# Substitutions in an antibody Fv against a bacterial DUF503 protein

The target was a bacterial DUF503 domain-containing protein: MIIGVLTLDFFLAYSHSLKEKRRFINSFIGRIQHRFNVSVSEVDFQDSWQRARIAVALVNSEGSMVRQVMDKILAEANDYPEAVLSGHKLDLY

The starting Fv (numbered sequentially per chain, with H: for heavy, L: for light and no prefix for the target) was: VH: QVQLQESGPGLVKPSETLSLTCTVSGGSISSYNWTWIRQPPGKGLEWIGYITPRGITIYNPSLKSRVTISVDTSKSQFSLKLSSVTAADTAVYYCATLSQSSDYLGLGMDVWGHGTTVTVSS VL: DIQMTQSPSSVSASVGDRVTITCRASQGIESYLAWYQQKPGKAPKLLIYAADKLESGVPSRFSGSGSGTDFTLTISSLQPEDFATYYCQQLFSPHITFGQGTKVEIK

Predicted structure:
């Protein structure tokens, strides 16, 4: 059993309120949940207008499958139009 | 391998706009976050800002009102404009990549240009 | 913004010495820290990223450690080519900041 956790750090250069940040968070989480069979949630910086940390979790019997899915999610995060992906980390357990 | 070269006028008059270009070769301009850094004579490094492949700009708050960074993909170039310059803006100006690893967060600036000296003097 | 404070400002050392440079962040930056070497008249060169990971092509005598607020760059056995100024840099905040630099000089 392999458990993957992808942590994504975003900076929202154009966000001027928690409401604008919530719009991004809901859009991103919704897109990922719709396209991938994963658990995804905001896990830090909830009080910041311009920062978000989102975690994605996936369980599979094969680590290669976990990496393939997380690479696709990382590509989505890195190309998301209103946010800067400022960092990421993939952990396998 | 990505290579970077700064170019532009070495002398700028006070109150005018400093304008520099970084030419990118050996890689795609759409692959990296492109960064400007400066170093006044005998002093440390100061980050100016960067631009993402998607055109999002992040600037040093102390310079934000005077700085513009832009990219021209057809010319494989990105640029810096710093308005209303004073003698305090005299420095060596570097362009650099802000890289992102597929494996880990928190990367540094892994490729730098050679630097270009800009002097602000009347 | 996050202030980065290096110490010492300079160190005088001999070839073969172990040199330690510290960098302190004004708030927690996890492991989002890089170290650079700069020789006179040259651009900075990335040595260490993610606090403790060695950049490709950098000699193994260089190492980084720390997380949170306190970070260390160590040169295990100083070589003649290591006389330079060293900078730390945080990348935790999108507003990137550098330490003020540490000059390593020959004794």
């Amino acid at each position: 059993m392999i458990i993957g956790v992808l942590t994504l750090d975003f900076f929202l250069a154009y966000s001027h309120s928690l409401k604008e940040k919530r719009r991004f968070i809901n859009s991103f989480i919704g897109r990922i949940q719709h396209r991938f069979n994963v658990s995804v949630s905001e896990v830090d910086f909830q009080d910041s207008w311009q920062r978000a940390r989102i975690a994605v979790a996936l369980v599979n019997s094969e680590g290669s499958m976990v990496r393939q899915v997380m690479d696709k999610i990382l590509a989505e995060a890195n190309d998301y139009p209103e946010a800067v992906l400022s960092g990421h980390k993939l952990d396998l357990y | 391998q990505v290579q970077l070269q700064e170019s532009g006028p070495g002398l700028v008059k006070p109150s005018e706009t400093l304008s520099l270009t970084c030419t990118v070769s050996g890689g795609s301009i759409s692959s990296y976050n492109w960064t400007w850094i400066r170093q006044p004579p005998g002093k440390g490094l100061e980050w100016i800002g960067y631009i993402t492949p998607r055109g999002i700009t992040i600037y040093n708050p102390s310079l934000k009102s005077r700085v513009t960074i832009s990219v021209d993909t057809s010319k494989s170039q990105f640029s810096l404009k710093l308005s209303s310059v004073t003698a305090a803006d005299t420095a060596v100006y570097y362009c650099a990549t802000l890289s992102q690893s597929s494996d880990y967060l928190g990367l540094g600036m892994d490729v730098w240009g050679h630097g270009t000296t800009v002097t602000v003097s009347s | 913004d996050i202030q980065m404070t290096q110490s010492p400002s300079s160190v005088s050392a001999s070839v073969g010495d172990r040199v330690t440079i510290t960098c302190r962040a004004s708030q927690g930056i996890e492991s989002y820290l890089a170290w650079y070497q700069q020789k006179p008249g040259k651009a900075p060169k990335l040595l260490i990223y993610a606090a403790d990971k060695l950049e490709s092509g950098v000699p193994s005598r260089f190492s980084g450690s720390g997380s949170g607020t306190d970070f260390t760059l160590t040169i295990s056995s100083l070589q003649p080519e290591d006389f330079a100024t060293y900078y730390c840099q945080q990348l935790f905040s999108p507003h990137i900041t550098f330490g003020q630099g540490t000059k390593v000089e020959i004794k």

All structures and binding effects described here were computed, not measured.

## Step 1: H:Y104I, H:L105Q, L:F92W and L:P94D

Together, H:Y104I, H:L105Q, L:F92W and L:P94D were predicted to impair binding severely. In the starting design, H:Leu105 in CDR-H3 paired its backbone with that of His88 and rested on Lys89, while H:Tyr104 grazed both. In CDR-L3, L:Phe92 lay against Phe45 and Arg51, and L:Pro94 against Phe11. The variant could not be placed reliably, so no single substitution could be blamed, and all were dropped.

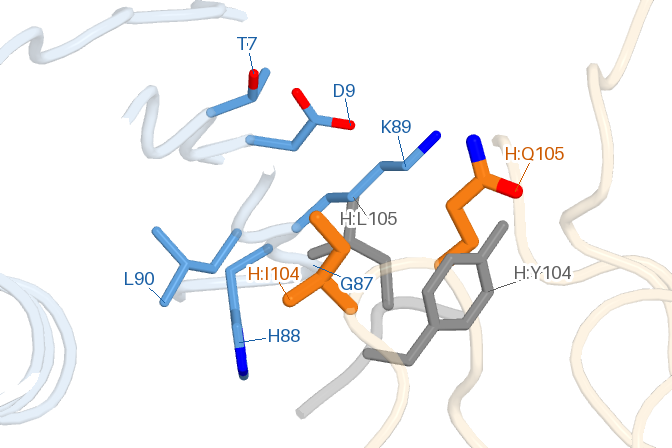
H:Y104I and H:L105Q are overlaid on the earlier pose near His88 and Lys89, with old side chains gray, new ones orange and target residues blue. Dashes in these pictures mark polar contacts in a single prediction; the text goes by what most predictions agree on, which may be fewer bonds.

## Step 2: L:L91S

L:L91S was predicted to improve binding, and the variant became the current lead. Neither leucine nor serine at this CDR-L3 position touched the target consistently, and elsewhere H:Arg54 lost its packing against Asp79. The contacts did not explain the gain, though a smaller side chain may have let the neighboring loops settle differently.

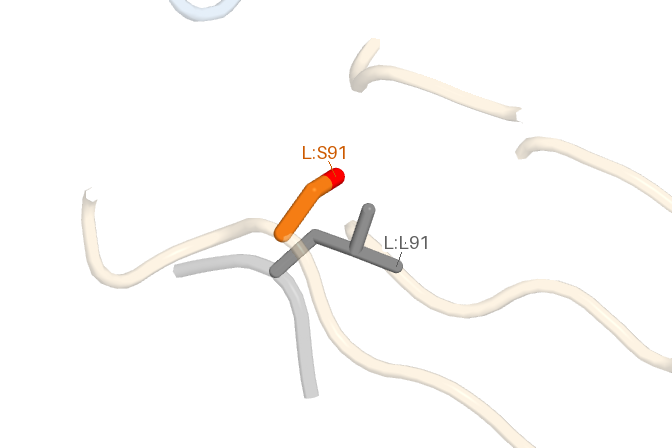
L:L91S is shown with no target residue near enough to draw.

## Step 3: H:S102Q and H:D103E

H:S102Q with H:D103E left predicted binding about the same. A hydrogen bond from the CDR-H3 backbone to His88 moved from H:Ser102 to H:Glu103, apparently an even trade. Neither substitution was kept.

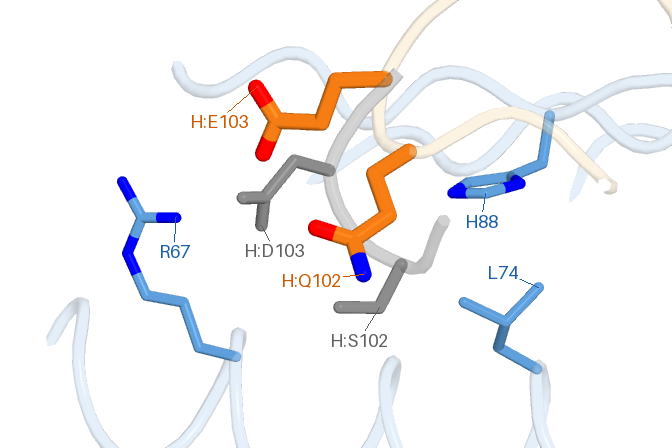
H:S102Q and H:D103E appear with Arg67, Leu74 and His88.

## Step 4: H:D103E

On its own, H:D103E was expected to make little difference to binding and was set aside. Aspartate had brushed His88. Glutamate carried the same charge one carbon farther, yet only skimmed His88 and Lys89.

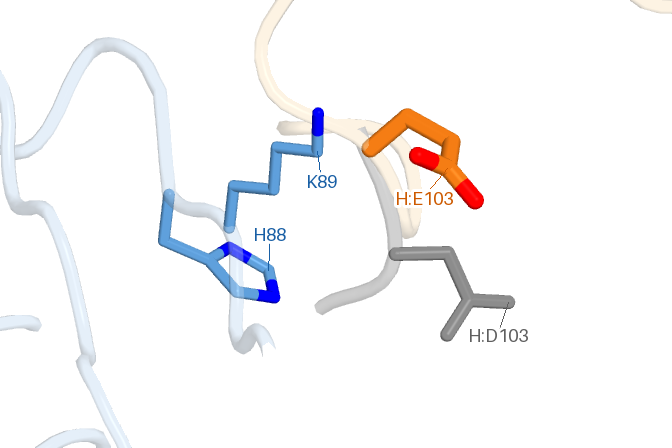
H:D103E is shown beside His88 and Lys89, with the old binder overlaid on the new pose.

## Step 5: L:Y32L

The L:Y32L variant was predicted to bind more weakly and was discarded. In CDR-L1, L:Tyr32 had hydrogen-bonded to Asp9 and leaned on Gly87, whereas leucine made no lasting contact. With neither a flat ring nor a polar group, leucine may have had little to offer this charged patch.

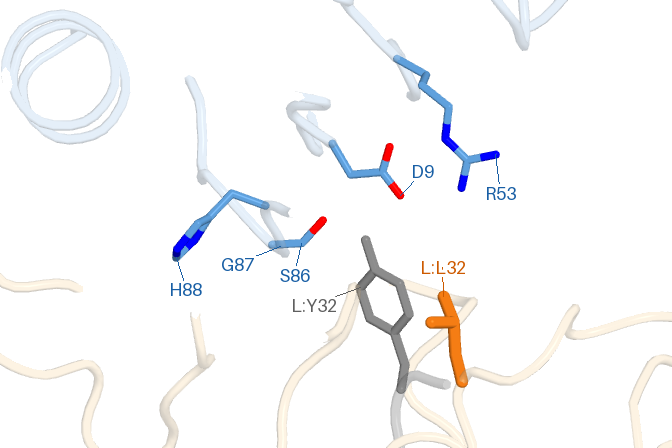
L:Y32L appears with Asp9, Arg53 and Gly87.

## Step 6: H:L105R

H:L105R brought no appreciable change in predicted binding and was not retained. Leucine had lightly touched His88 and Lys89, while arginine put its positive charge near Arg53. Elsewhere, H:Gln100 gained a hydrogen bond to the Leu85 backbone, which perhaps offset the repulsion.

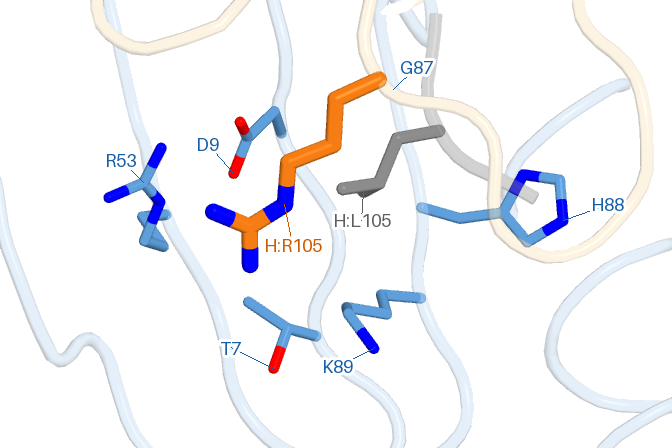
H:L105R is shown with Arg53, His88 and Lys89.

## Step 7: L:Y32F

With L:Y32F, the design was expected to bind about as well as the current lead, so tyrosine stayed. Removing the hydroxyl removed the hydrogen bond to Asp9 and left only glancing contacts, although L:Glu30 also no longer sat near the like-charged Asp9. That hydrogen bond therefore seemed dispensable.

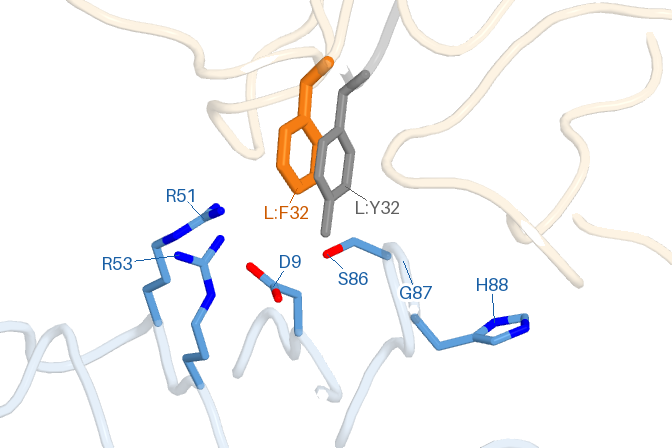
L:Y32F appears with Asp9, Arg51, Arg53 and Ser86.

## Step 8: H:D103N and L:P94M

Combining H:D103N and L:P94M gave a design predicted to bind more tightly, and both were carried forward. Where proline had met only Phe11, L:Met94 also reached Ala13 and Gln50. H:Asn103 replaced a faint contact with His88 by a hydrogen bond from its own backbone. A long, flexible nonpolar side chain plausibly suited the surface around Phe11, but the two contributions were not separated.

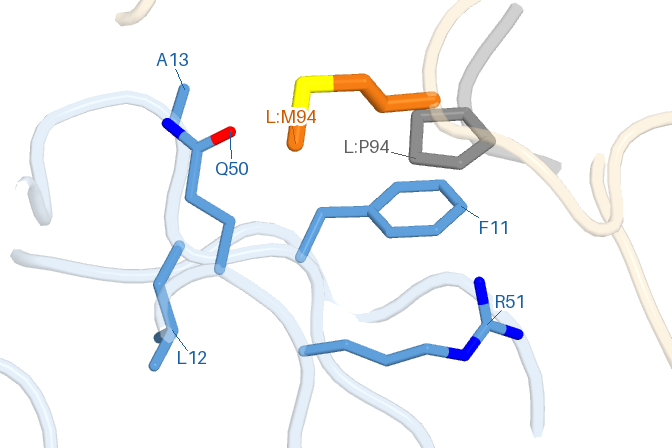
L:P94M is shown with Phe11, Ala13 and Gln50.

## Step 9: H:S102Y

H:S102Y was predicted to leave binding essentially unchanged and was not adopted. Despite its size, tyrosine merely grazed His88, as serine had. Nearby, H:Leu105 settled against Gly87 and His88 without evident benefit.

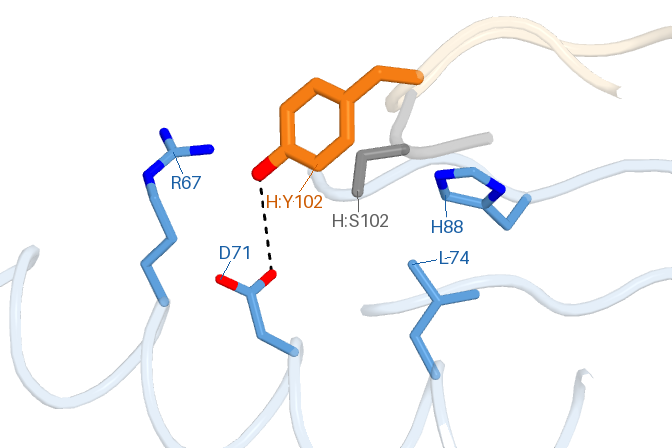
H:S102Y appears with Asp71, Leu74 and His88.

## Step 10: H:G55V, H:N103I, L:Y32F and L:S91K

The variant carrying H:G55V, H:N103I, L:Y32F and L:S91K was expected to be a much weaker binder and was dropped. Beforehand, the H:Asn103 backbone bonded to His88 and L:Tyr32 to Asp9, while H:Gly55 skimmed Tyr14 and L:Ser91 skimmed Phe11. No dependable model of the new complex emerged. Replacing a flexible glycine or a small serine could have strained the loops, but the cause remained unresolved.

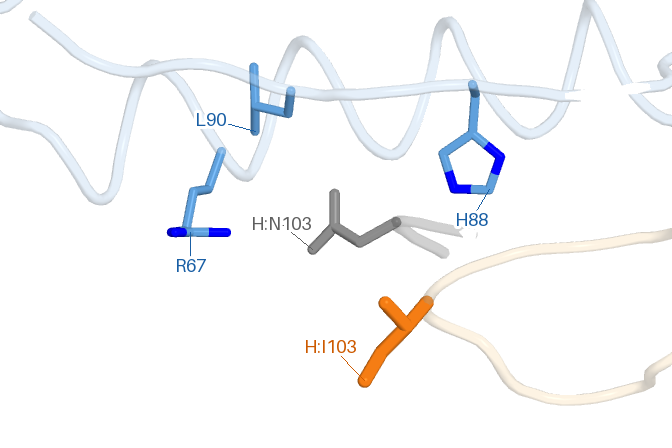
H:N103I is overlaid on the earlier pose with Arg67, His88 and Leu90.

## Step 11: L:S93T

Predicted binding held steady with L:S93T, which was not kept. Serine and threonine both made only marginal contact with Phe11 and Arg51, so the extra methyl group apparently found nothing to fill.

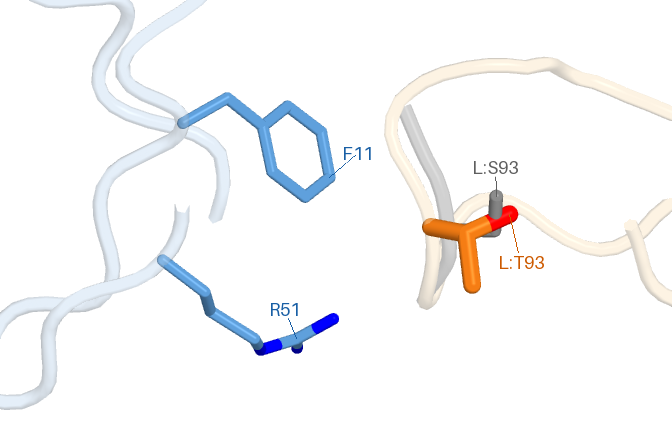
L:S93T is shown beside Phe11 and Arg51.

## Step 12: L:Y32E

L:Y32E was predicted neither to improve nor to impair binding, and the current lead stood. Glutamate exchanged the hydrogen bond to Asp9 for a like-charge encounter with it, but formed a salt bridge with Arg51. CDR-H3 also gained packing, and L:Glu30 was no longer close to Asp9. On this patch of mixed charge, gains and losses may have cancelled.

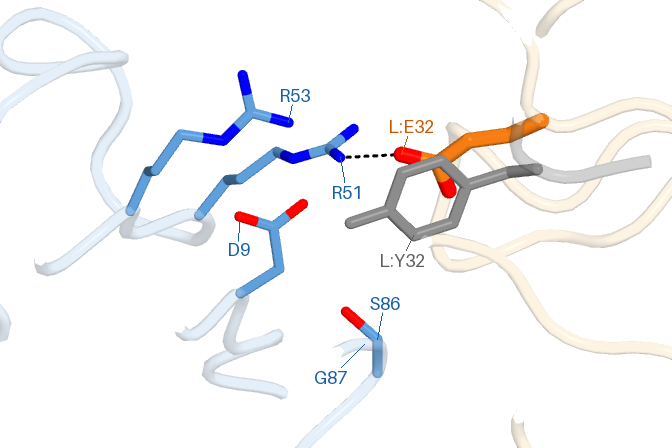
L:Y32E appears with Asp9, Arg51 and Arg53.

## Step 13: H:P53K

The H:P53K variant was expected to be a stronger binder and became the current lead. Proline at this CDR-H2 position had no consistent contact, whereas lysine just reached Asn78 and Asp79 on the target's helix. A positive charge near Asp79, or a backbone freed from proline's ring, might have helped, but such light contacts could not settle the matter.

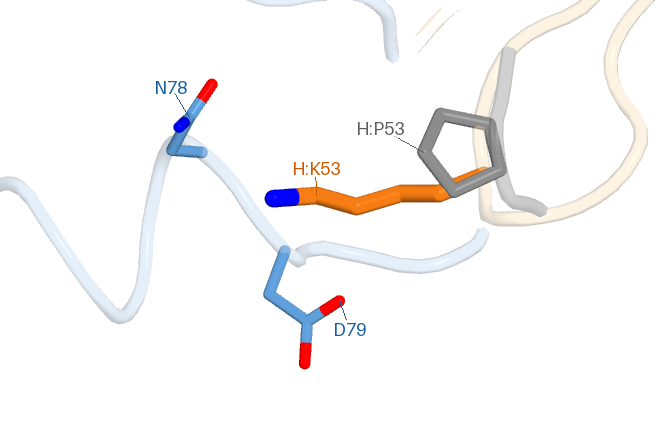
H:P53K is shown with Asn78 and Asp79.

## Step 14: H:L105F

H:L105F had little predicted effect on binding, and leucine stayed. Leucine had skimmed the strand from Ser86 to Lys89, while the phenylalanine ring lay across Thr7, Asp9, Gly87 and His88. Broader contact alone was evidently not enough.

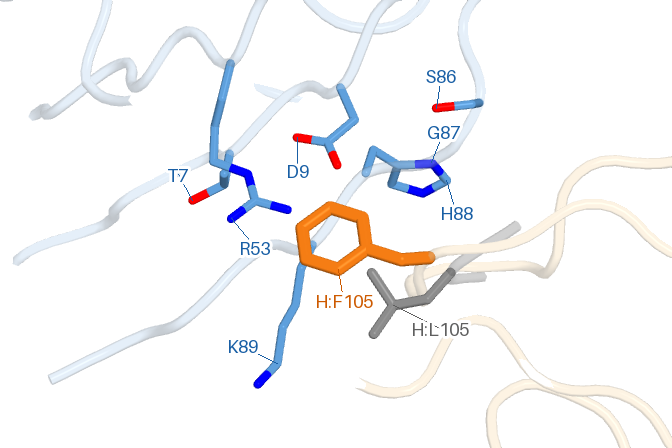
H:L105F appears with Thr7, Asp9, Gly87 and His88.

## Step 15: H:I56N and H:S102L

The pairing of H:I56N with H:S102L was predicted to impair binding and was discarded. In CDR-H2, H:Ile56 had nestled among Tyr14, Glu82, Ala83 and Val84, but asparagine kept only Tyr14 and Glu82. H:Leu102 brushed His88 just as serine had. Lost nonpolar packing on Ala83 and Val84 was the likelier cause, although neither substitution was tested alone.

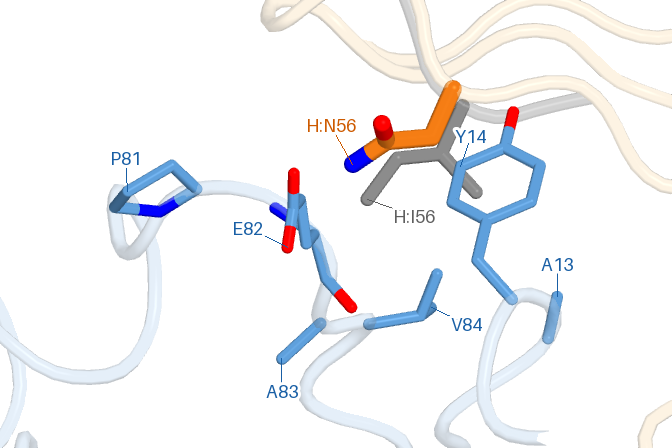
H:I56N is shown with Tyr14, Glu82, Ala83 and Val84.

## Step 16: L:S91L

With the reversion L:S91L, the design was predicted to bind more weakly, so serine remained. Either residue only grazed Phe11. Elsewhere, H:Arg54 lost its packing on Pro81, while H:Leu105 gained some on Gly87 and His88. As in step 2, the preference for serine appeared to be indirect.

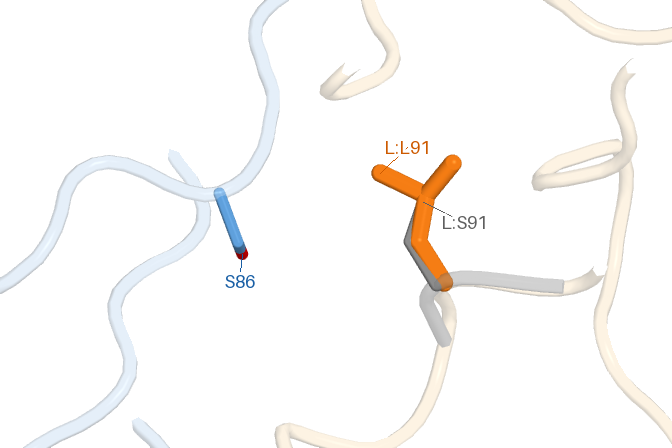
L:S91L appears with Ser86.

## Step 17: H:Q100D and L:M94R

H:Q100D and L:M94R produced what was expected to be a weaker binder, and neither was kept. H:Gln100 had rested on Leu85 and hydrogen-bonded to His88, whereas the shorter aspartate held no stable contact. L:Arg94 retained Phe11 and Gln50 but lost Ala13. Both substitutions put charge beside nonpolar target residues, and either could have been responsible.

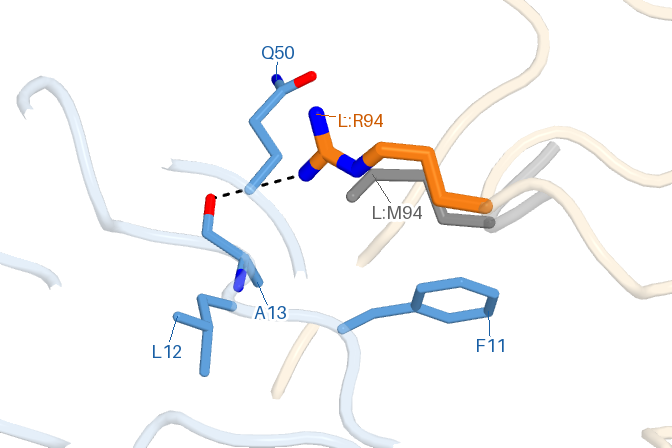
L:M94R is shown with Phe11, Ala13 and Gln50.

## Step 18: H:Q100I, H:S101R, H:S102Y and H:L105F

Together, H:Q100I, H:S101R, H:S102Y and H:L105F were predicted to improve binding, and all were kept. H:Ile100 gave up glutamine's hydrogen bond to His88 but extended its packing from Leu85 to Ser86 and Gly87. H:Arg101, like serine, hardly met His88. Where contacts had been faint, H:Tyr102 now hydrogen-bonded to Asp71 and leaned on Leu74, and H:Phe105 covered Thr7, Asp9 and Gly87 through Lys89. Elsewhere, L:Glu30 came near the like-charged Asp44, and H:Arg54 lost its packing on Pro81.

H:S102Y and H:L105F had each been neutral alone in earlier leads. The substitutions may therefore have cooperated, although H:Q100I or H:S101R could also have supplied the gain.

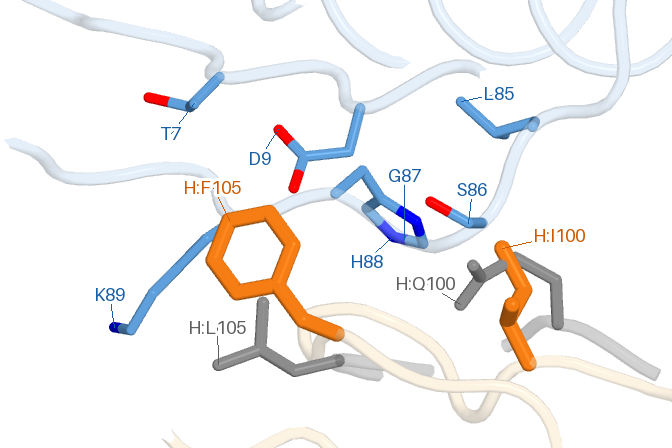
H:Q100I and H:L105F appear with Thr7, Asp9 and Leu85 through Lys89.

## The design with L:L91S, L:P94M, H:P53K, H:Q100I, H:S101R, H:S102Y, H:D103N and H:L105F

The best design combined steps 2, 8, 13 and 18 and was predicted to bind far more tightly than the starting Fv, with a confidently modelled interface.

Its sequence was: VH: QVQLQESGPGLVKPSETLSLTCTVSGGSISSYNWTWIRQPPGKGLEWIGYITKRGITIYNPSLKSRVTISVDTSKSQFSLKLSSVTAADTAVYYCATLSIRYNYFGLGMDVWGHGTTVTVSS VL: DIQMTQSPSSVSASVGDRVTITCRASQGIESYLAWYQQKPGKAPKLLIYAADKLESGVPSRFSGSGSGTDFTLTISSLQPEDFATYYCQQSFSMHITFGQGTKVEIK

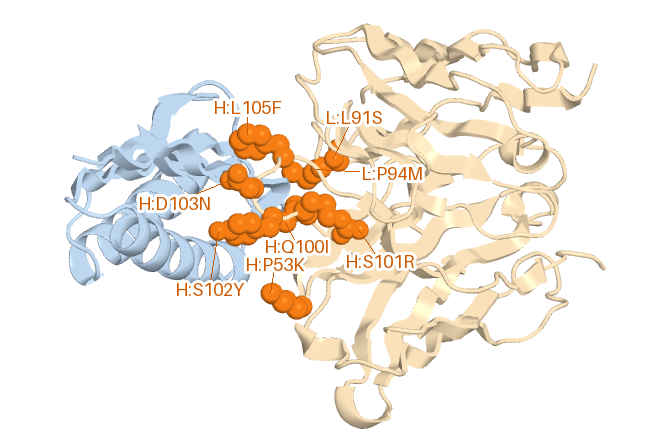
The whole final complex is shown with the target pale blue, the binder pale orange and side chains that differ from the start as orange spheres.

## What this target wanted from a binder

The predictions favored a CDR-H3 running along the strand from Leu85 to Leu90, held by backbone hydrogen bonds from H:Asn103, H:Tyr104 and H:Gly106. Nonpolar H:Ile100 and aromatic H:Phe105 covered that strand while H:Tyr102 reached the helix, an arrangement supported only as a set with H:Arg101.

On the flanks, the favored designs had nonpolar side chains: H:Ile56 between Tyr14 and Val84, L:Met94 by Phe11 and Ala13, and L:Phe92 by Phe45. Basic H:Lys53 and H:Arg54 faced Asn78 and Asp79, and acidic L:Glu30 paired with Arg53. Small L:Ser91 was preferred to leucine despite scant contact, and L:Tyr32 could give way to phenylalanine or glutamate.

The predictions argued against leucine in place of L:Tyr32 or L:Ser91. Less certainly, because those substitutions came in pairs, they disfavored a polar replacement for H:Ile56 and charged ones at the positions of H:Ile100 and L:Met94. The largest predicted losses came from changing several loops across both chains at once.